Biochemist: The target is an HTH arsR-type domain-containing protein: MTGGKKNPGVQKTAKTAVRGAKRQKQDALTVARAGLPDDETLYSLAEFFNLFGDTTRVKILCALFRSELCVGDIAELLNLTQSAASHQLRMLRNGKLVKFRREGKTVYYSLDDAHVVSIIGQGMNHVTE

The starting design is a 63-residue minibinder: SLSKEELKAEIKKSLSQHNANMERLKERLAKATSEEEAKKTASKMKALGEFMDSYKVWAARQQ

Backbone model:
């Protein structure tokens, strides 16, 4: 953004135009800066989206749309060891993308809430456009 | 967490968006000028359709 001012004649018109362009760029930058969340919030948001950036985790989340599943079911469905499935489910649970309940000796996983479903749905719409 | 009314509205909105996307894919398939374009479009329609079925199962459990 260049600075400077023009008088109403030739100089004012040129200075007014330069001030107008500078103010227009400053308004855009000011608006952009005001719209940025703080760094702590942006870090948390990035970590949240990182949980979706893995094919195995997205497969687990999609599998849970139709039914809650135990670790054994998920391991079998995705051709994972029980240990690998447990690891992925722990990451998803710690990130609050899945929840669990106990029924006897079995732990059943399900999607944590509607936000998870919405995010996957918007992603599906985008990639199938 | 969404209220029951907010969740119902979100489900209706999502179904509408998915249906609109499917309709666009159907039109694109009908207008396809190459086998490659038709196969790619059909593959997307299959994937979206399977997802929409899963979404409906999930949505029914929220009622």
């Amino acid at each position: 953004m260049t600075g400077g001012k023009k008088n109403p004649g030739v100089q004012k018109t040129a200075k007014t135009a330069v001030r107008g362009a500078k103010r227009q760029k400053q308004d855009a930058l000011t608006v952009a800066r005001a719209g940025l969340p703080d760094d702590e919030t942006l870090y948390s948001l990035a970590e949240f989206f990182n949980l979706f950036g893995d094919t195995t985790r997205v497969k687990i989340l999609c599998a849970l749309f139709r039914s809650e599943l135990c670790v054994g079911d998920i391991a079998e469905l995705l051709n994972l060891t029980q240990s690998a499935a447990s690891h992925q489910l722990r990451m998803l649970r710690n990130g609050k993308l899945v929840k669990f309940r106990r029924e006897g000796k079995t732990v059943y996983y399900s999607l944590d809430d509607a936000h998870v479903v919405s995010i996957i749905g918007q992603g599906m719409n985008h990639v199938t456009e | 967490s969404l209220s029951k009314e907010e969740l119902k509205a979100e489900i209706k909105k999502s179904l509408s968006q998915h249906n609109a996307n499917m309709e666009r894919l159907k039109e694109r398939l009908a207008k396809a000028t190459s086998e490659e374009e038709a196969k790619k479009t059909a593959s997307k329609m299959k994937a979206l359709g399977e997802f929409m079925d899963s979404y409906k199962v999930w949505a029914a459990r929220q009622q």

Where do they meet?

Structural biologist: Mainly along the target's C-terminal helix and tail, from A114 to E129, and at a neighbouring patch around its F65 and R66. The binder's first helix offers mostly polar side chains, while its second lays F51, Y55 and W58 against a largely hydrophobic surface. Every structure and binding outcome here is a model's prediction, not a measurement. Each mutant is built on the working design, the best binder so far, and compared with it.

Biochemist: Would N21→A + K44→E likely compromise the binder's hold?

Structural biologist: Yes, the predicted hold loosens. N21, in the first helix, hydrogen-bonds to target N125 and T128. K44, in the second, rests on target T128 and bonds to the E129 backbone. Alanine has no polar side chain, and glutamate brings negative charge near an acidic tail. Either could be responsible, and the mutant has no reliable pose to inspect.

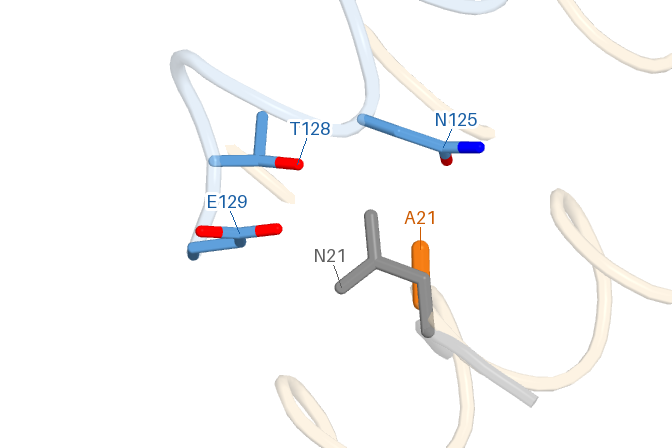
N21→A beside target N125, T128 and E129, with the old side chain gray, the new one orange and target residues blue. The close-ups each come from a single predicted structure, whose polar contacts are dashed; the text goes by what most predictions agree on, which may be fewer bonds.

Biochemist: What is the consequence of E50→A + S54→Y?

Structural biologist: Decline, the model says. Both lie in the second helix, where E50 only grazes target R66, while S54 packs and hydrogen-bonds against it. Tyrosine may be too bulky there, but the placement is uncertain and the mutations can't be separated.

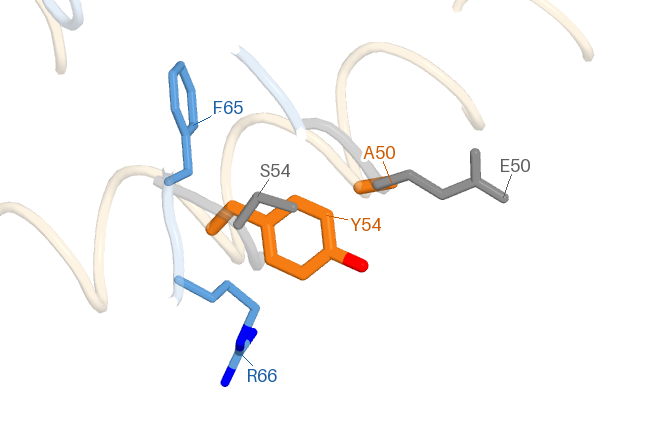
S54→Y + E50→A near target F65 and R66.

Biochemist: Does binding rise after N21→Y?

Structural biologist: No, it is predicted to fall, and the binder finds no convincing position. Asparagine's compact amide can both donate and accept hydrogen bonds, which suits target N125 and T128. A large ring probably cannot reproduce that geometry.

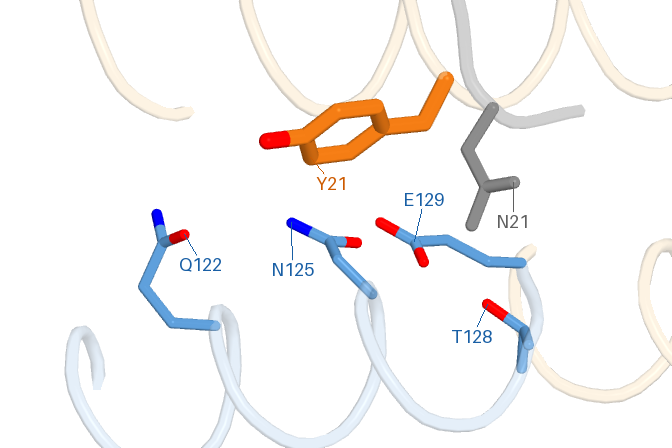
N21→Y among target Q122, N125, T128 and E129.

Biochemist: What happens if we go with H18→Y?

Structural biologist: Predicted binding improves, and this becomes the working design. H18, in the first helix, lies on target G121 and hydrogen-bonds to N125. Tyrosine gives up the bond and packs on both. Glycine leaves an open patch on a helix, which the larger ring plausibly covers better, even though binder F51 slips away from target I120.

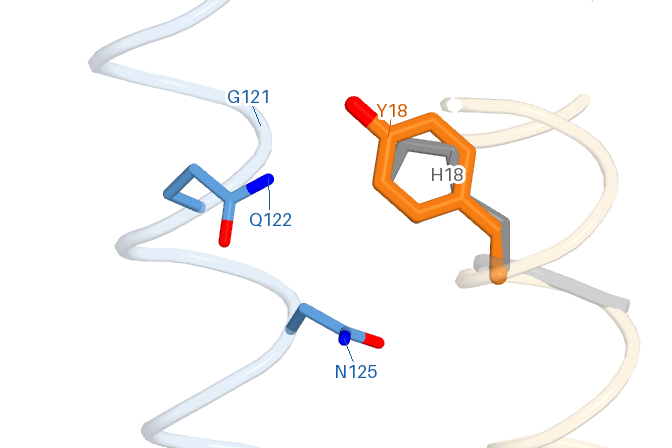
H18→Y beside target G121, Q122 and N125.

Biochemist: How is binding affected by S54→G + V57→K?

Structural biologist: Negatively, in the prediction. Glycine loses the serine's bond to target R66, makes little contact and tends to destabilize helices. Lysine packs on R66 as valine does, but puts two positive charges close together. New contacts from binder E50, F51 and Y55 apparently don't compensate.

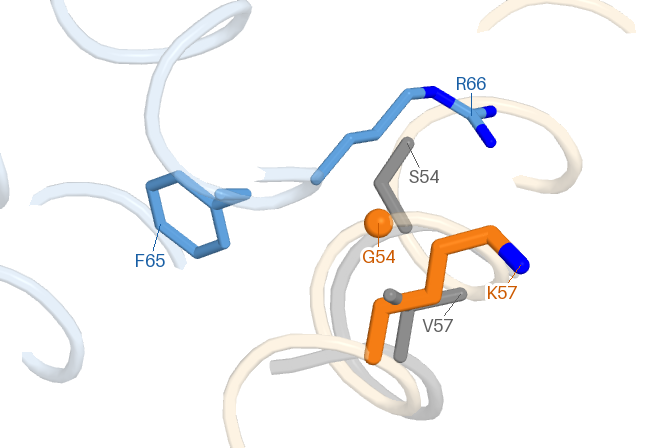
V57→K + S54→G near target F65 and R66.

Biochemist: Does L2→P do anything at all?

Structural biologist: Not really; it is predicted to be neutral. Position 2 is in the binder's N-terminal loop, where neither residue keeps in touch with the target. We keep leucine.

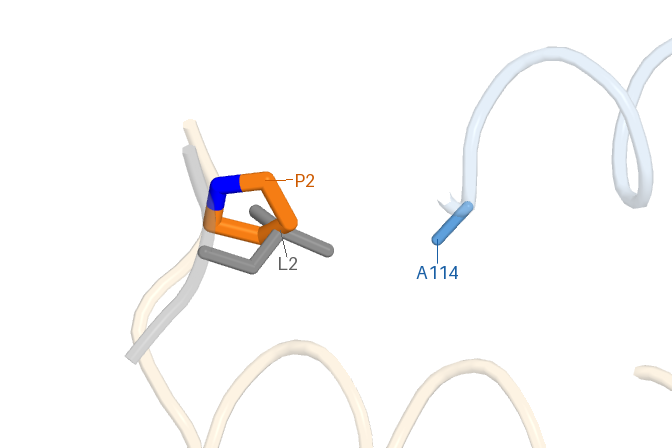
L2→P, shown with target A114.

Biochemist: Would F51→L likely compromise the hold?

Structural biologist: Yes, it probably would. F51 sits in the middle of the second helix's binding face, against target F65, G121 and M124. Leucine is hydrophobic too, but smaller and without a flat ring, so it may underfill the space. The model cannot place this mutant with confidence.

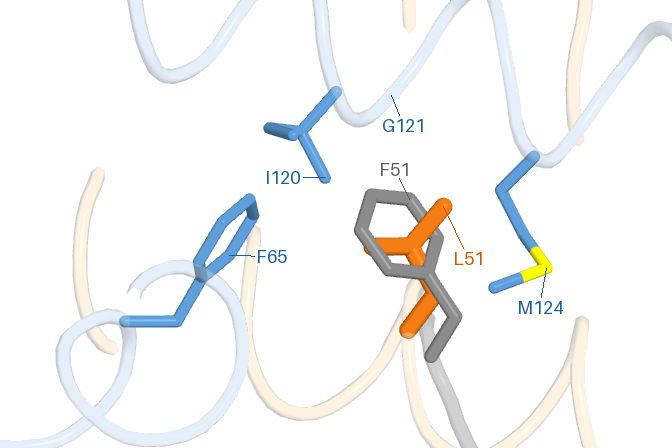
F51→L among target F65, I120, G121 and M124.

Biochemist: A verdict on W58→F?

Structural biologist: Decline, as predicted, with no trustworthy pose. Further along the second helix, W58 spans target F65, A114 and V117. Phenylalanine preserves the aromatic character, so I infer that the breadth of tryptophan's double ring matters.

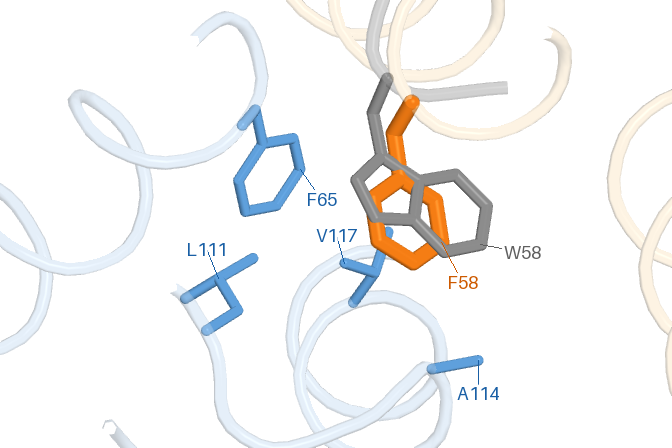
W58→F among target F65, L111, A114 and V117.

Biochemist: Does binding rise after K44→E + Y55→F?

Structural biologist: No, predicted binding falls sharply, and the pose is unresolved. Y55 packs on target V117, and phenylalanine removes only its hydroxyl. Glutamate replaces the lysine that holds target T128 and E129. I suspect the charge reversal, since both mutants carrying it fare worse, but neither isolates it.

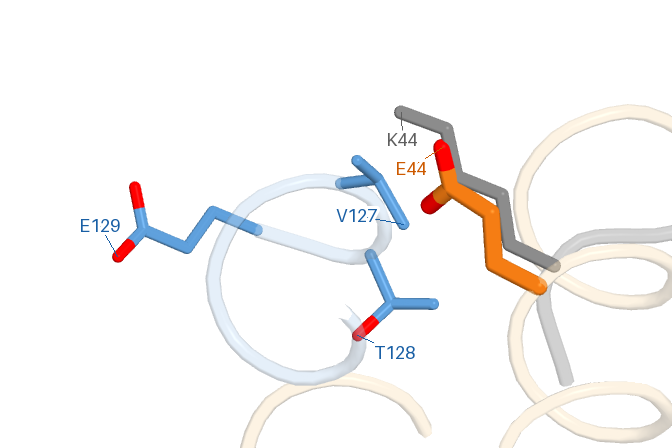
K44→E beside target V127, T128 and E129.

Biochemist: What happens with E10→S + R61→H?

Structural biologist: Nothing really; computed binding is roughly unchanged, so neither is kept. In the first helix, position 10 only brushes target S118 with either residue. R61, at the end of the second, bonds to the backbone of target F65 and R66, whereas histidine hardly reaches R66. Those bonds look dispensable in this setting.

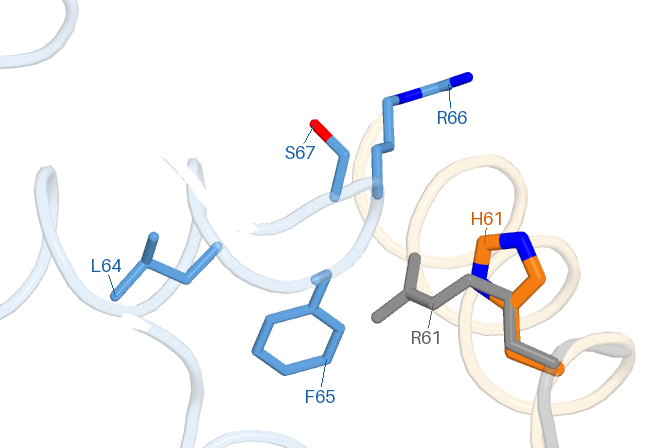
R61→H near target L64, F65, R66 and S67.

Biochemist: How is binding affected by S54→A + Y55→L?

Structural biologist: Positively, by the prediction, and both enter the working design. Alanine trades the hydrogen bond to target R66 for packing on F65 and R66. Leucine only skims target F65 and V117, yet binder F51 regains target I120, and binder E50 gains a backbone-mediated bond to R66. Binder R61 loses its bond to R66 but settles on target S67. Smaller, helix-friendly side chains may let the helix seat better, though the credit belongs to the pair.

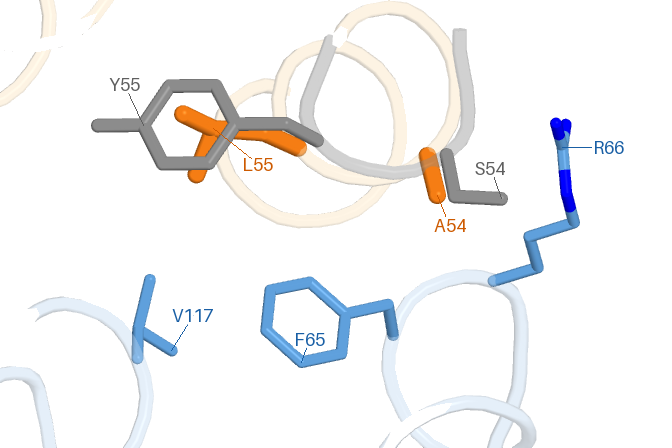
S54→A + Y55→L beside target F65, R66 and V117.

Biochemist: Does L55→Y + R61→K do anything?

Structural biologist: Yes, it weakens predicted binding. Tyrosine packs on target V117 again, but binder E50 loses its bond to target R66. R61 bonds to the target backbone at L64 and F65 and leans on S67; lysine, with fewer hydrogen-bond donors, bonds only to the R66 backbone. Either mutation might unseat the helix.

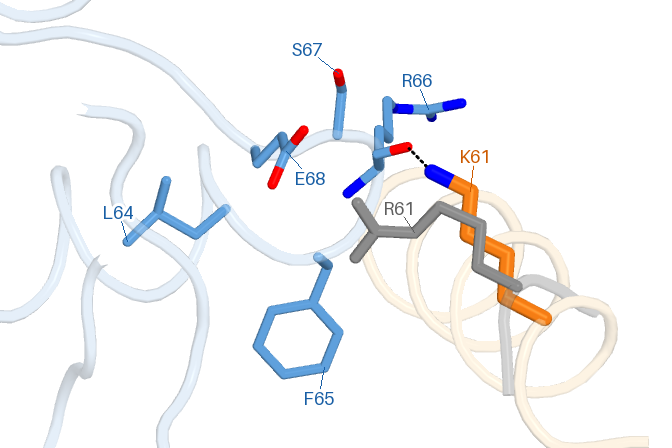
R61→K near target L64, F65, R66, S67 and E68.

Biochemist: Would V57→I likely compromise the hold?

Structural biologist: Unlikely; the modelled hold stays about the same. Both branched side chains pack on target R66, so the extra carbon seems to add little, even with binder R61 regaining a bond to that residue's backbone. Valine stays.

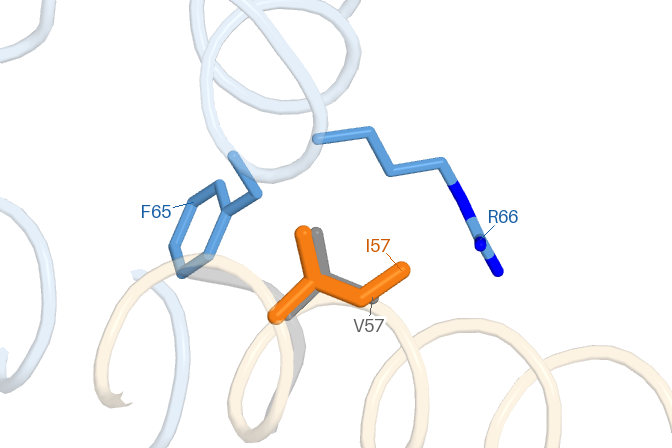
V57→I beside target F65 and R66.

Biochemist: And N21→S + E50→F?

Structural biologist: Decline, and a steep one in the prediction. N21 now packs on target N125 and E129 besides bonding to N125 and T128, and serine is probably too short to do all that. Phenylalanine replaces an acidic residue beside target R66. Without a dependable pose, I can't apportion the loss.

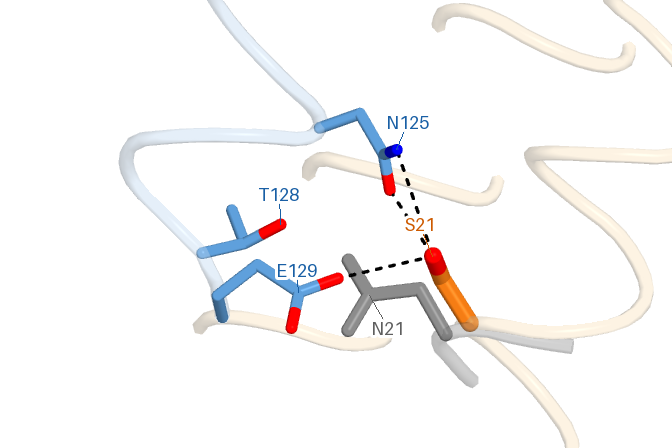
N21→S beside target N125, T128 and E129.

Biochemist: Does binding rise after L55→V?

Structural biologist: No, it falls in the model. Valine packs on target F65, where leucine touches F65 and V117 only lightly, so the contacts don't explain it. Valine's poorer fit to a helical backbone is one possibility.

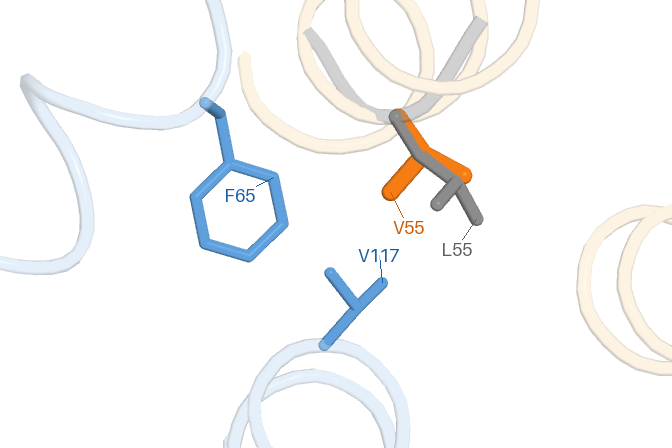
L55→V near target F65 and V117.

Biochemist: What happens if we go with N21→D + R61→A?

Structural biologist: Predicted binding gets much weaker, with no clear docking position. Aspartate has asparagine's shape, but cannot donate its hydrogen bonds and brings negative charge toward target E129. Alanine removes the arginine's bonds to the backbone of target L64 and F65. Histidine at 61 is tolerated in an earlier design, so I lean toward blaming aspartate, without proof.

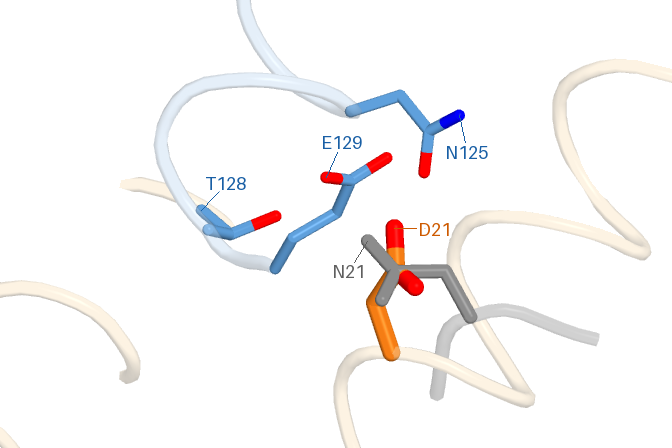
N21→D beside target N125, T128 and E129.

Biochemist: How is binding affected by L25→R + R28→V?

Structural biologist: Positively, the model predicts, so both join the working design. The pair moves an arginine about one turn back along the first helix. L25 scarcely meets target T128, whereas R25 packs on target E129. Valine gives up R28's bond to the E129 backbone and has no lasting contact. Positive charge may be better placed at 25, though neither mutation is tested alone.

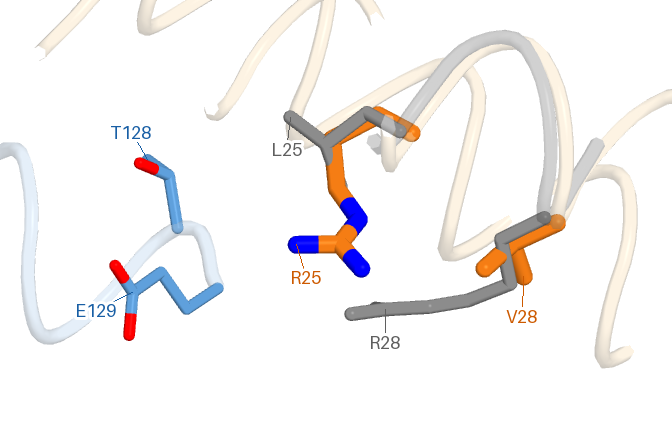
L25→R + R28→V near target T128 and E129.

Biochemist: Does F51→M do anything?

Structural biologist: Yes, it greatly weakens predicted binding. Methionine still meets target G121 and M124 but loses F65 and I120, and a new bond from binder Y18 to the target Q122 backbone doesn't rescue it. As with leucine, a hydrophobic chain seems a poor substitute for the broad, rigid ring.

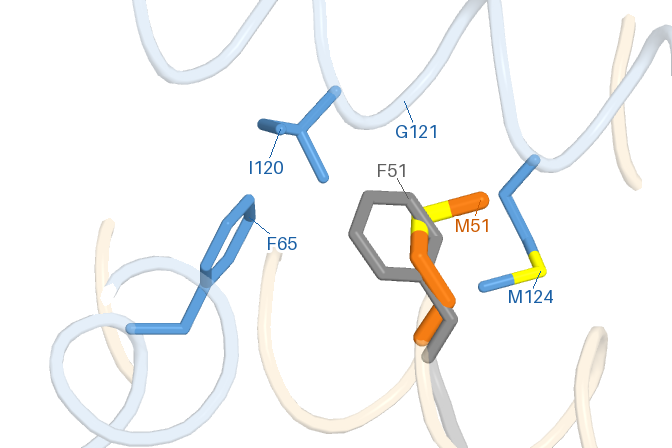
F51→M among target F65, I120, G121 and M124.

Biochemist: Which design comes out best overall?

Structural biologist: The one carrying H18→Y + L25→R + R28→V + S54→A + Y55→L. It has a confidently modelled interface and is predicted to bind far better than the start: SLSKEELKAEIKKSLSQYNANMERRKEVLAKATSEEEAKKTASKMKALGEFMDALKVWAARQQ

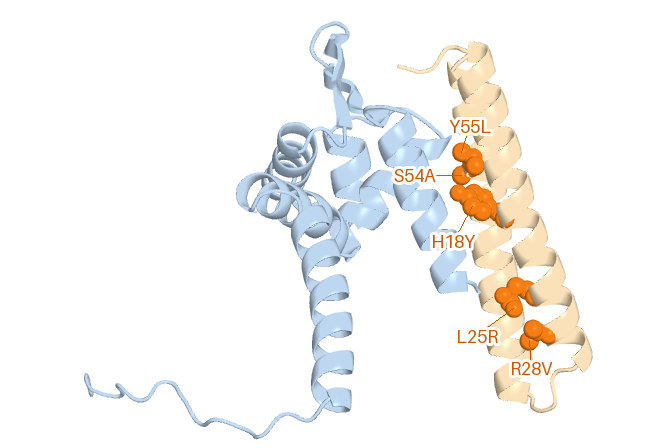
The whole final complex, with the target pale blue, the binder pale orange and side chains that differ from the start as orange spheres.

Biochemist: So what does this target want from a binder?

Structural biologist: The predictions favor large aromatics on its hydrophobic face. Binder F51 bridges target F65, I120, G121 and M124, binder W58 covers target F65, A114 and V117, and binder Y18 lies over target G121 and N125. Beside them, the binder does best with a small alanine at 54 paired with leucine at 55, while valine or isoleucine serves at 57.

Toward the target's tail, the predictions favor precise polar contacts and positive charge. Binder N21 bonds to target N125 and T128, and every mutant replacing it fares worse. Binder K44 and R25 contact target E129, and binder R24 forms a salt bridge with it. At the other patch, binder D53 pairs with target R66, and binder R61 reaches the backbone nearby. Neither salt bridge is probed by mutation.

They argue against trading away the rings at 51 and 58, replacing the amide at 21, or putting valine at 55. With less certainty, since the evidence comes from paired mutations, avoid glycine or a bulky ring at 54, positive charge at 57 beside target R66, and negative charge at 21 or 44 near target E129.